Substitutions in a minibinder against a short-chain dehydrogenase/reductase

The target was a short-chain dehydrogenase/reductase family oxidoreductase from Enterobacterales, possibly a single domain of it: MNFQNKVAVITGSTAGIGEAVAEQLHKHGAKVVIVSRSSEEAKQKAKQLSSQGQPAMGIGCDVSQPEQVRQMIDDVINYFGRLDYAVNNAGITGEHGKKITEQTVENWDKVIATSLSSVFYCLKYEIPQMMKMGGAIVNLSGSKWSGWHSWAGALHRR

The starting binder had 83 residues: PPVRVRIIDPPELSDDDDDDDDDDPLEISVIVFSPPGPSSPREALLRVLDFLDVVLSVMGLRVVLEEDDGDPYFRVFSSGDDD

The predicted pose of the binder on its target:
């Protein structure tokens, strides 16, 4: 595997699956963009990776905010000049296993904004950067909101 | 739980009547953008294979590109199944 000179953005990449994906891509030569709501955590992870190989960039971004997502992609292009890969992993686990009548409207809106709408925002700004040179996008957040098992099942119980 | 991978041509919403969403608690969608010029279906999948394998590997999964009568597809399996 060789990702030399490829640029990859991974949302939610200061911990968990996103961090592991970013580390593996970087190990194989990619320039990675570490993304978290905490700018400090993202920059510290990027500094660690940069000391070990290819340049890495840390960006604070709340992916539920479409203008922050736009700015994040603009910043990537300004800094690295390209975007080849994206992993849309940011999101929160809702209150799984609750009946739909026990879900708060506030929690539902928060989960939708961070796990479903955020995927759309990321795609909206990522796609144009890949249409000319090629690339690929993996949506991991879709597993949480595409949990048509979870959300569709909850709806059916009504 | 099984992992399902979808290949989505841009610009396209993920909606795949061929998929069985009922049985997959984890779904990973992949969108592939080809560079300018002609490319075969196999070449398109090869361009994303290494990237997809890295992503799946952190979840204990592997992916290989296989062919059935010249038609390329991804096969996903647990990394521990062969070992």
């Amino acid at each position: 595997m060789n990702f030399q000179n490829k640029v990859a953005v991974i949302t939610g990449s200061t911990a968990g699956i996103g961090e592991a994906v970013a580390e593996q891509l970087h190990k194989h030569g990619a320039k990675v963009v570490i993304v978290s709501r905490s700018s400090e955590e993202a920059k510290q992870k990027a500094k660690q990776l940069s000391s070990q190989g290819q340049p890495a960039m840390g960006i604070g971004c709340d992916v539920s905010q479409p203008e922050q997502v736009r700015q994040m992609i603009d910043d990537v292009i300004n800094y690295f000049g390209r975007l080849d890969y994206a992993v849309n992993n940011a999101g929160i686990t809702g209150e799984h296993g609750k009946k739909i009548t026990e879900q708060t409207v506030e929690n539902w809106d928060k989960v939708i904004a961070t796990s479903l709408s955020s995927v759309f925002y990321c795609l909206k700004y990522e796609i144009p950067q890949m249409m000319k040179m090629g690339g690929a996008i993996v949506n991991l957040s879709g597993s949480k909101w595409s949990g048509w098992h979870s959300w569709a099942g909850a709806l059916h119980r009504r | 739980p099984p992992v399902r991978v979808r290949i989505i041509d841009p610009p396209e919403l993920s909606d795949d009547d061929d998929d069985d969403d009922d049985d997959d608690p984890l779904e990973i969608s992949v969108i592939v953008f080809s560079p300018p010029g002609p490319s075969s279906p196999r070449e398109a999948l090869l361009r994303v294979l290494d990237f997809l394998d890295v992503v799946l590997s952190v979840m204990g999964l592997r992916v290989v590109l296989e062919e059935d009568d010249g038609d390329p597809y991804f096969r996903v399996f647990s990394s521990g199944d062969d070992d």

The binder's second strand paired with the target strand running from Gly135 to Leu140. Its helix lay over a neighboring, largely hydrophobic target surface including Phe3, Ile17, Val21 and Leu25. Every structure and binding effect described here came from computation, not measurement. Each candidate was compared with the incumbent, the best design up to that point.

1. E27T, V30L and D50F left predicted binding about the same. Thr27 gained backbone hydrogen bonds to target Ser141, and Phe50 extended its position's reach from target Met1 to Asn2, Phe3 and His28. Leu30, however, loosened the contact with target Val138. The added contacts brought no net gain.

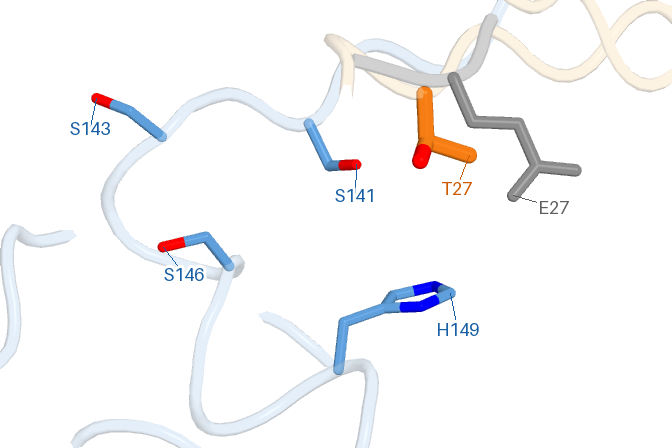
E27T near target Ser141, Ser143, Ser146 and His149, with the old side chain gray, the new one orange and target residues blue. Throughout, dashed lines are the polar contacts of just the one model drawn; the text follows the consensus of the predictions, so the two can differ.

2. With I31V, F33Y and P36F, the modelled interface deteriorated. Both strand positions kept their backbone bonds, but Val31 no longer reached target Leu123, and Tyr33 held Ile127 and Met130 while losing the target's Met131, Gly134 and Ile137. Phe36 found no stable partner. Thinner hydrophobic packing was a plausible cause.

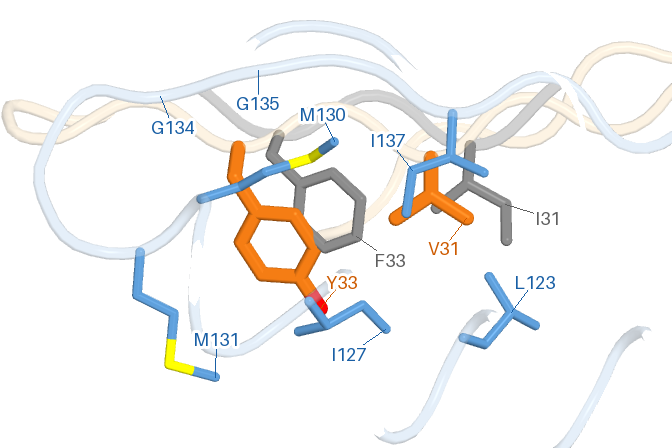
F33Y and I31V beside target Leu123, Ile127, Met130, Met131 and Ile137.

3. V32T with V58M was computed to be neutral. Position 32 only grazed the target with either side chain. On the binder helix, Met58 retained target Ala20 and Val21 but lost Ile17, so the longer side chain bought nothing evident.

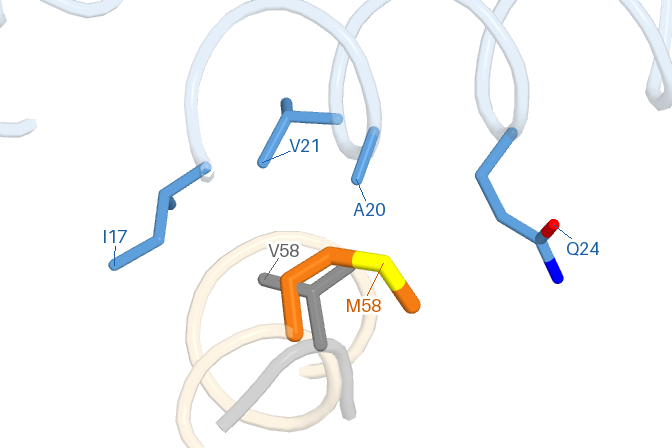
V58M beside target Ile17, Ala20, Val21 and Gln24.

4. D22H, E27G and I31Y made no appreciable difference to predicted binding. His22 lost a hydrogen bond to target His149, and Gly27 remained peripheral. Tyr31 preserved both the contact with target Leu123 and the backbone bond to Ile137, suggesting room there for a larger side chain.

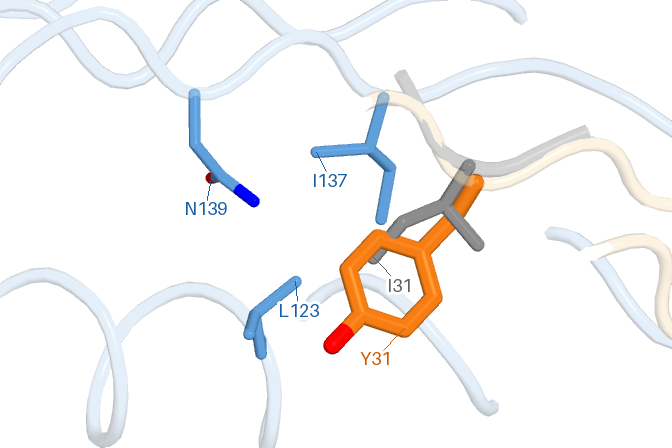
I31Y with target Leu123, Ile137 and Asn139.

5. After I28V, V30I and F33H, the binder was about as likely to bind, by the model. Its strand slid by two residues: His33 took over the pairing with target Ile137, and binder Ile31 moved to Asn139. Val28 let go of target Leu140, which Ile30 picked up. A two-residue slip keeps side chains on the same face of a strand, perhaps explaining the tolerance.

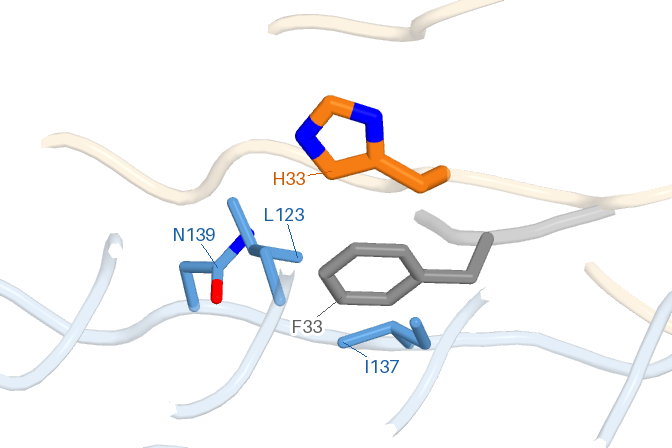
F33H with target Leu123, Ile137 and Asn139, the old binder overlaid on the new pose.

6. Predicted binding held level with D21E, S34R and L52Y. Glu21 and Arg34 sat in loops with little or no target contact. Tyr52 settled against target Val138, which leucine had only brushed, and binder Met59 reached Leu140, without any overall benefit.

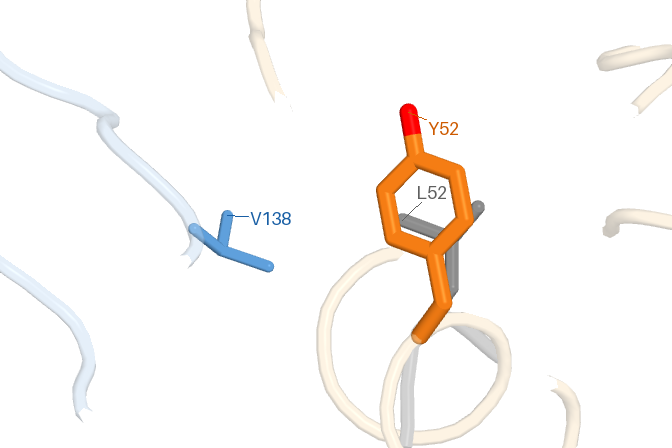
L52Y next to target Val138.

7. D23T, I31S and R47Y were predicted to diminish binding. Thr23 lost a faint contact, and Tyr47 gained one with target Gly135. Ser31 kept the backbone bond to target Ile137 but, like valine earlier, lost Leu123. Since tyrosine had been tolerated, position 31 seemed to need enough bulk to reach that leucine.

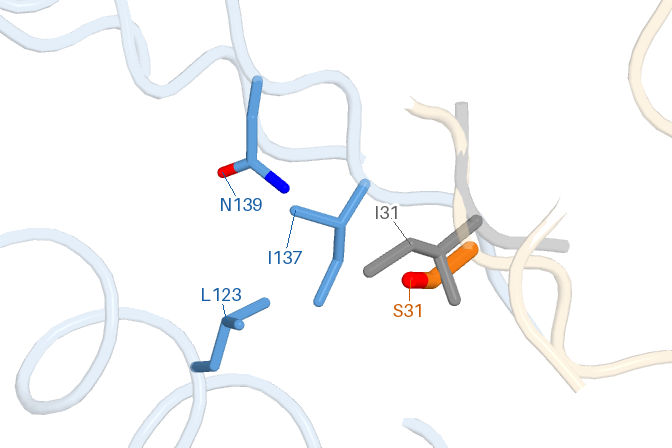
I31S with target Leu123, Ile137 and Asn139.

8. The pair F33Y and V55S was computed to be unfavorable. Tyr33 again lost side-chain contact with target Ile137. Ser55 gave up valine's close fit against target Val21 and Val138, leaving a hydroxyl among nonpolar groups. Either change could have been responsible, and new backbone bonds to target Ser141 and Ser143 did not compensate.

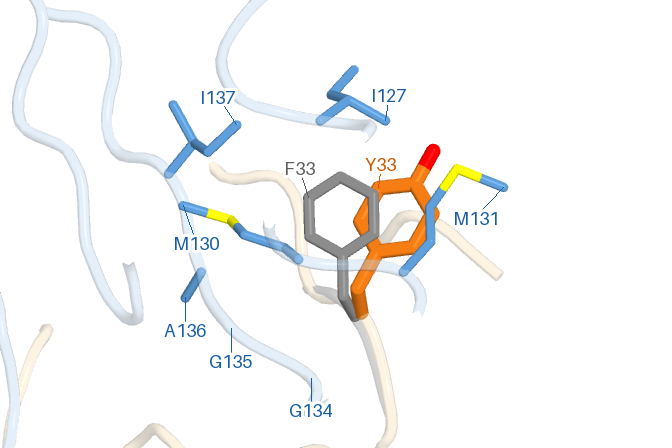
F33Y beside target Ile127, Met130, Met131, Gly134 and Ile137.

9. D23A, D24A and F51E made the design far less likely to bind, by the model. No reliable bound arrangement emerged. Binder Phe51 had nestled among target Phe3, Leu25, Tyr85, Val87, Ala136 and Val138, where a carboxylate would be costly to bury. That was the likeliest cause, although Asp24 had also hydrogen-bonded to target His149.

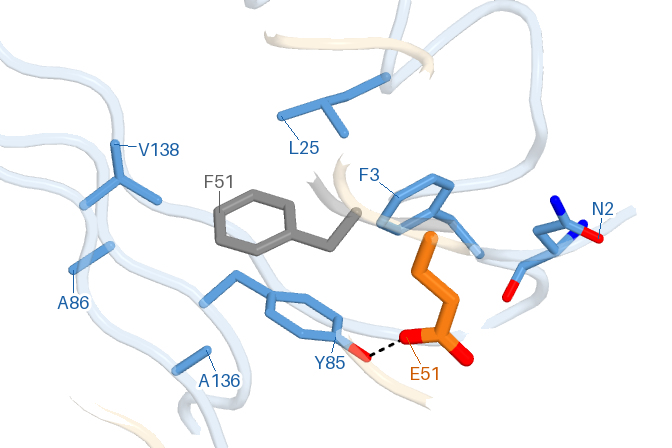
F51E with target Phe3, Leu25, Tyr85, Ala136 and Val138.

10. R4E, S29D and F33V were predicted to boost binding, and this candidate became the incumbent. Val33 kept target Ile127, Met130 and Met131 and the backbone bond to Gly135, while shedding Ile137. Asp29 kept its backbone pairing with target Asn139 but lost serine's additional hydrogen bond, and position 4 had no lasting contact before or after. Valine's preference for strands may have helped, but the contacts did not explain the gain.

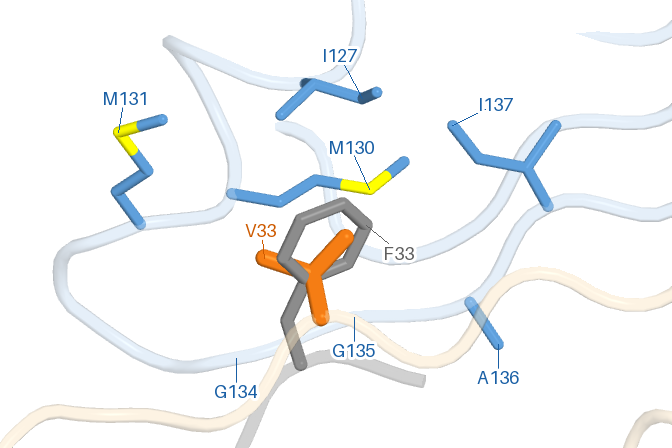
F33V beside target Ile127, Met130, Met131, Gly135 and Ile137.

11. The modelled interface improved with V48S and D50P, and both were carried forward in the new incumbent. Ser48 eased away from target Ala136, and Pro50 left Met1, merely skimming Phe3. Elsewhere, binder Pro1, Asp29 and Ile31 gained packing against target Met131, Asn139 and Ile137, respectively. The helix changes may have let the strand seat more closely.

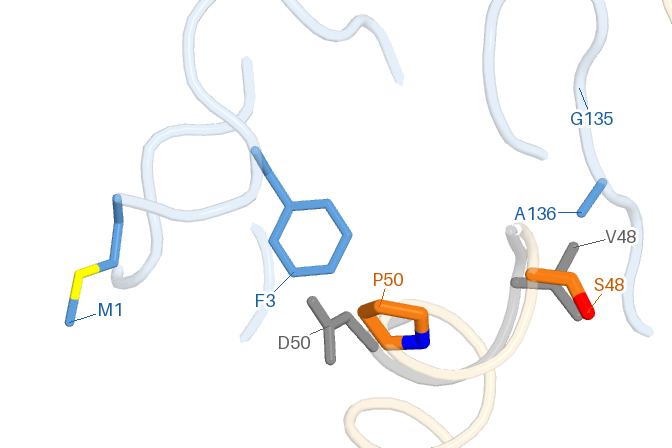
D50P and V48S near target Met1, Phe3, Gly135 and Ala136.

12. The candidate with E27D, D29N and F77R was predicted to bind worse. Asp27 kept its backbone bond to target Ser141 and added contact with His149, while Arg77 stayed off the interface. Asn29 traded packing against target Asn139 for a hydrogen bond, and binder Ile31 lost its packing with Ile137. These modest shifts left the cause unclear.

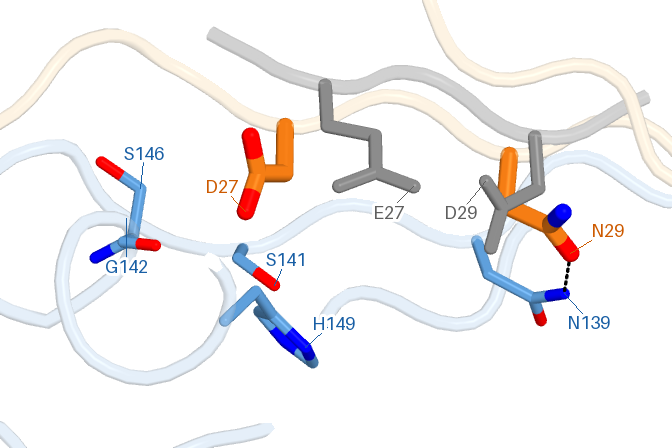
E27D and D29N near target Asn139, Ser141, Ser146 and His149.

13. D22N, V30L and P35A were computed to be strongly unfavorable. Asn22 stayed clear of the target, and Ala35 lost proline's contact with target Met133. The strand slipped, pairing Leu30 with target Ser141 and putting binder Val32 in place of Asp29 opposite Asn139. Leu30 had not caused such a slip in the first candidate, so Pro35 may have helped hold this register.

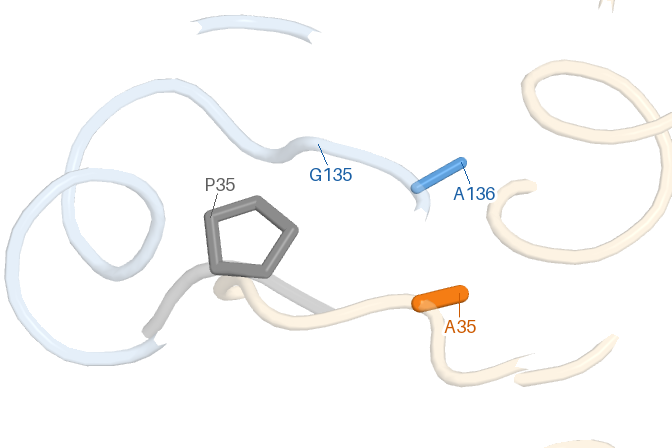
P35A near target Gly135 and Ala136, the old binder overlaid on the new pose.

14. With L13W and S48V, the modelled interface deteriorated. Position 13 had no stable target contact either way. Val48 regained target Ala136, but binder Pro1 lost Met131, and binder Ile31 and Phe51 both lost packing with Ile137. This partly reversed the changes seen in candidate 11 and argued for serine at 48, though an indirect effect of Trp13 remained possible.

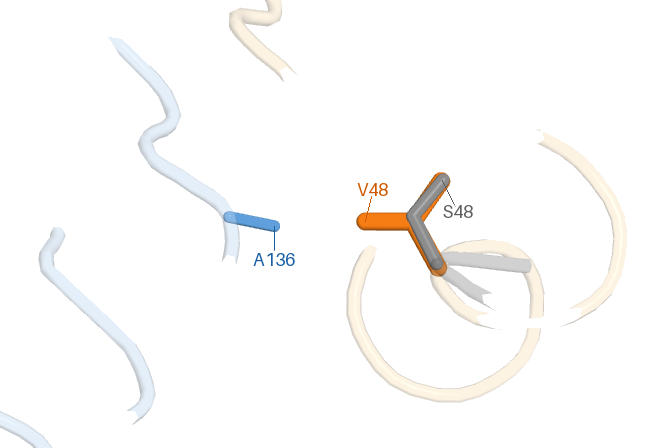
S48V next to target Ala136.

15. L26T and D29L left the computed outcome essentially unchanged. Thr26 lost leucine's contact with target Ser143. Leu29 preserved both the backbone pairing and the packing with target Asn139, suggesting that a negative charge was not required there.

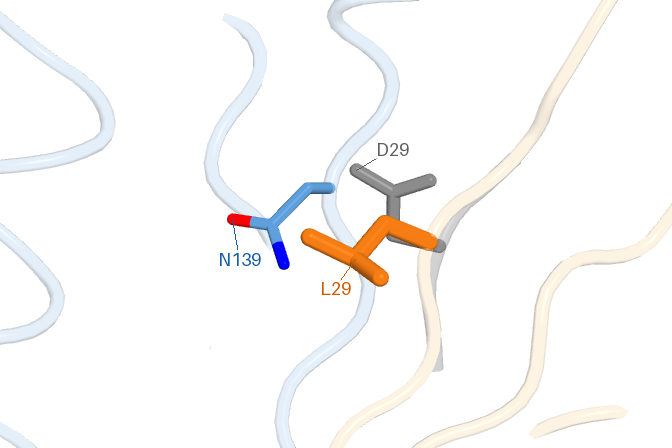
D29L next to target Asn139.

16. P1D, L26V and D29E neither raised nor lowered predicted binding appreciably. Asp1 lost target Met131, Val26 lost Ser143, and Glu29 exchanged packing with Asn139 for a hydrogen bond. Binder Ile31 again lost packing with target Ile137, so that contact alone was unlikely to explain the earlier outcomes.

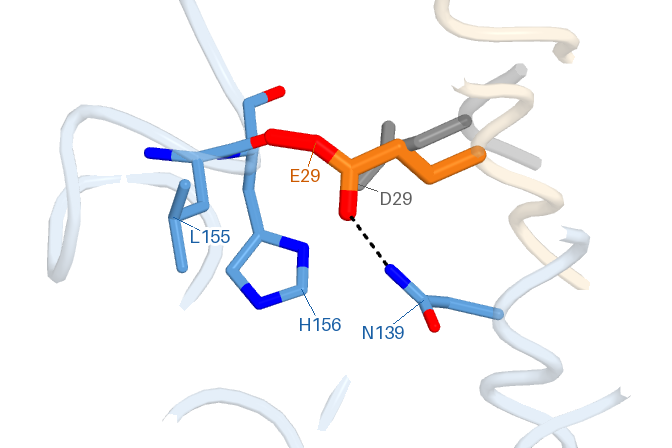
D29E with target Asn139, Leu155 and His156.

17. With P1T and D24N, the design was predicted to bind about as well as the incumbent. Thr1 rested against target Met131 as proline had, and Asn24, where aspartate had made no lasting contact, only brushed target Ser143 and Lys144.

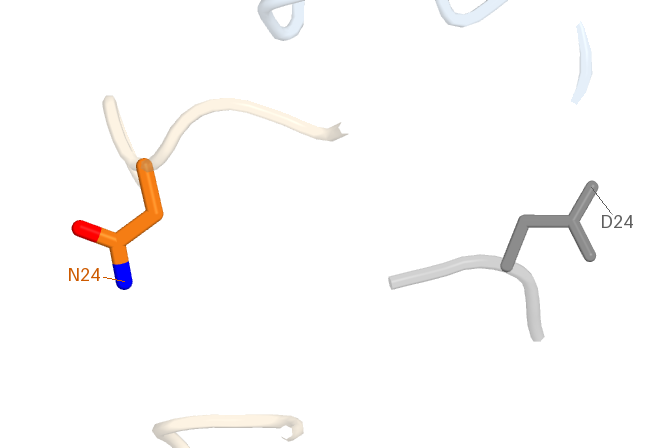
D24N with the old binder overlaid on the new pose, and no target residue near enough to draw.

The best design was candidate 11, which carried R4E, S29D, F33V, V48S and D50P and was predicted to bind far better than the start, with a confidently modelled interface: PPVEVRIIDPPELSDDDDDDDDDDPLEIDVIVVSPPGPSSPREALLRSLPFLDVVLSVMGLRVVLEEDDGDPYFRVFSSGDDD

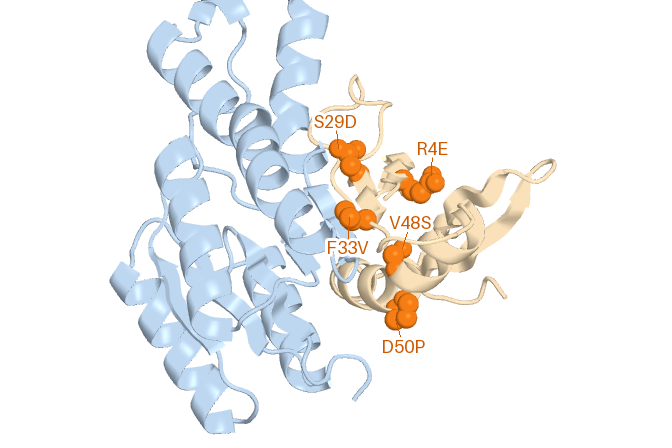
The final complex, with the target pale blue, the binder pale orange and side chains that differ from the start as orange spheres.

The predictions favored a binder strand whose positions 27, 29, 31 and 33 made backbone bonds to target Ser141, Asn139, Ile137 and Gly135. Position 31 suited a side chain large enough to reach target Leu123. Position 33 suited a nonpolar one against target Ile127, Met130 and Met131, with valine sufficient. Position 29 accepted aspartate, glutamate or leucine, and binder Pro35 against target Met133 appeared worth keeping. On the binder helix, the predictions favored Phe51 in the target's hydrophobic pocket, nonpolar residues at 54, 55, 58 and 59 along the target helix from Ile17 to Leu25, and the combination of Ser48 and Pro50.

The changes to avoid, by these predictions, were a charge at 51, serine at 55, short side chains at 31, tyrosine at 33 and the loss of Pro35, although each was tested only alongside other substitutions. Extra contacts at the edges of the site did not by themselves improve predicted binding.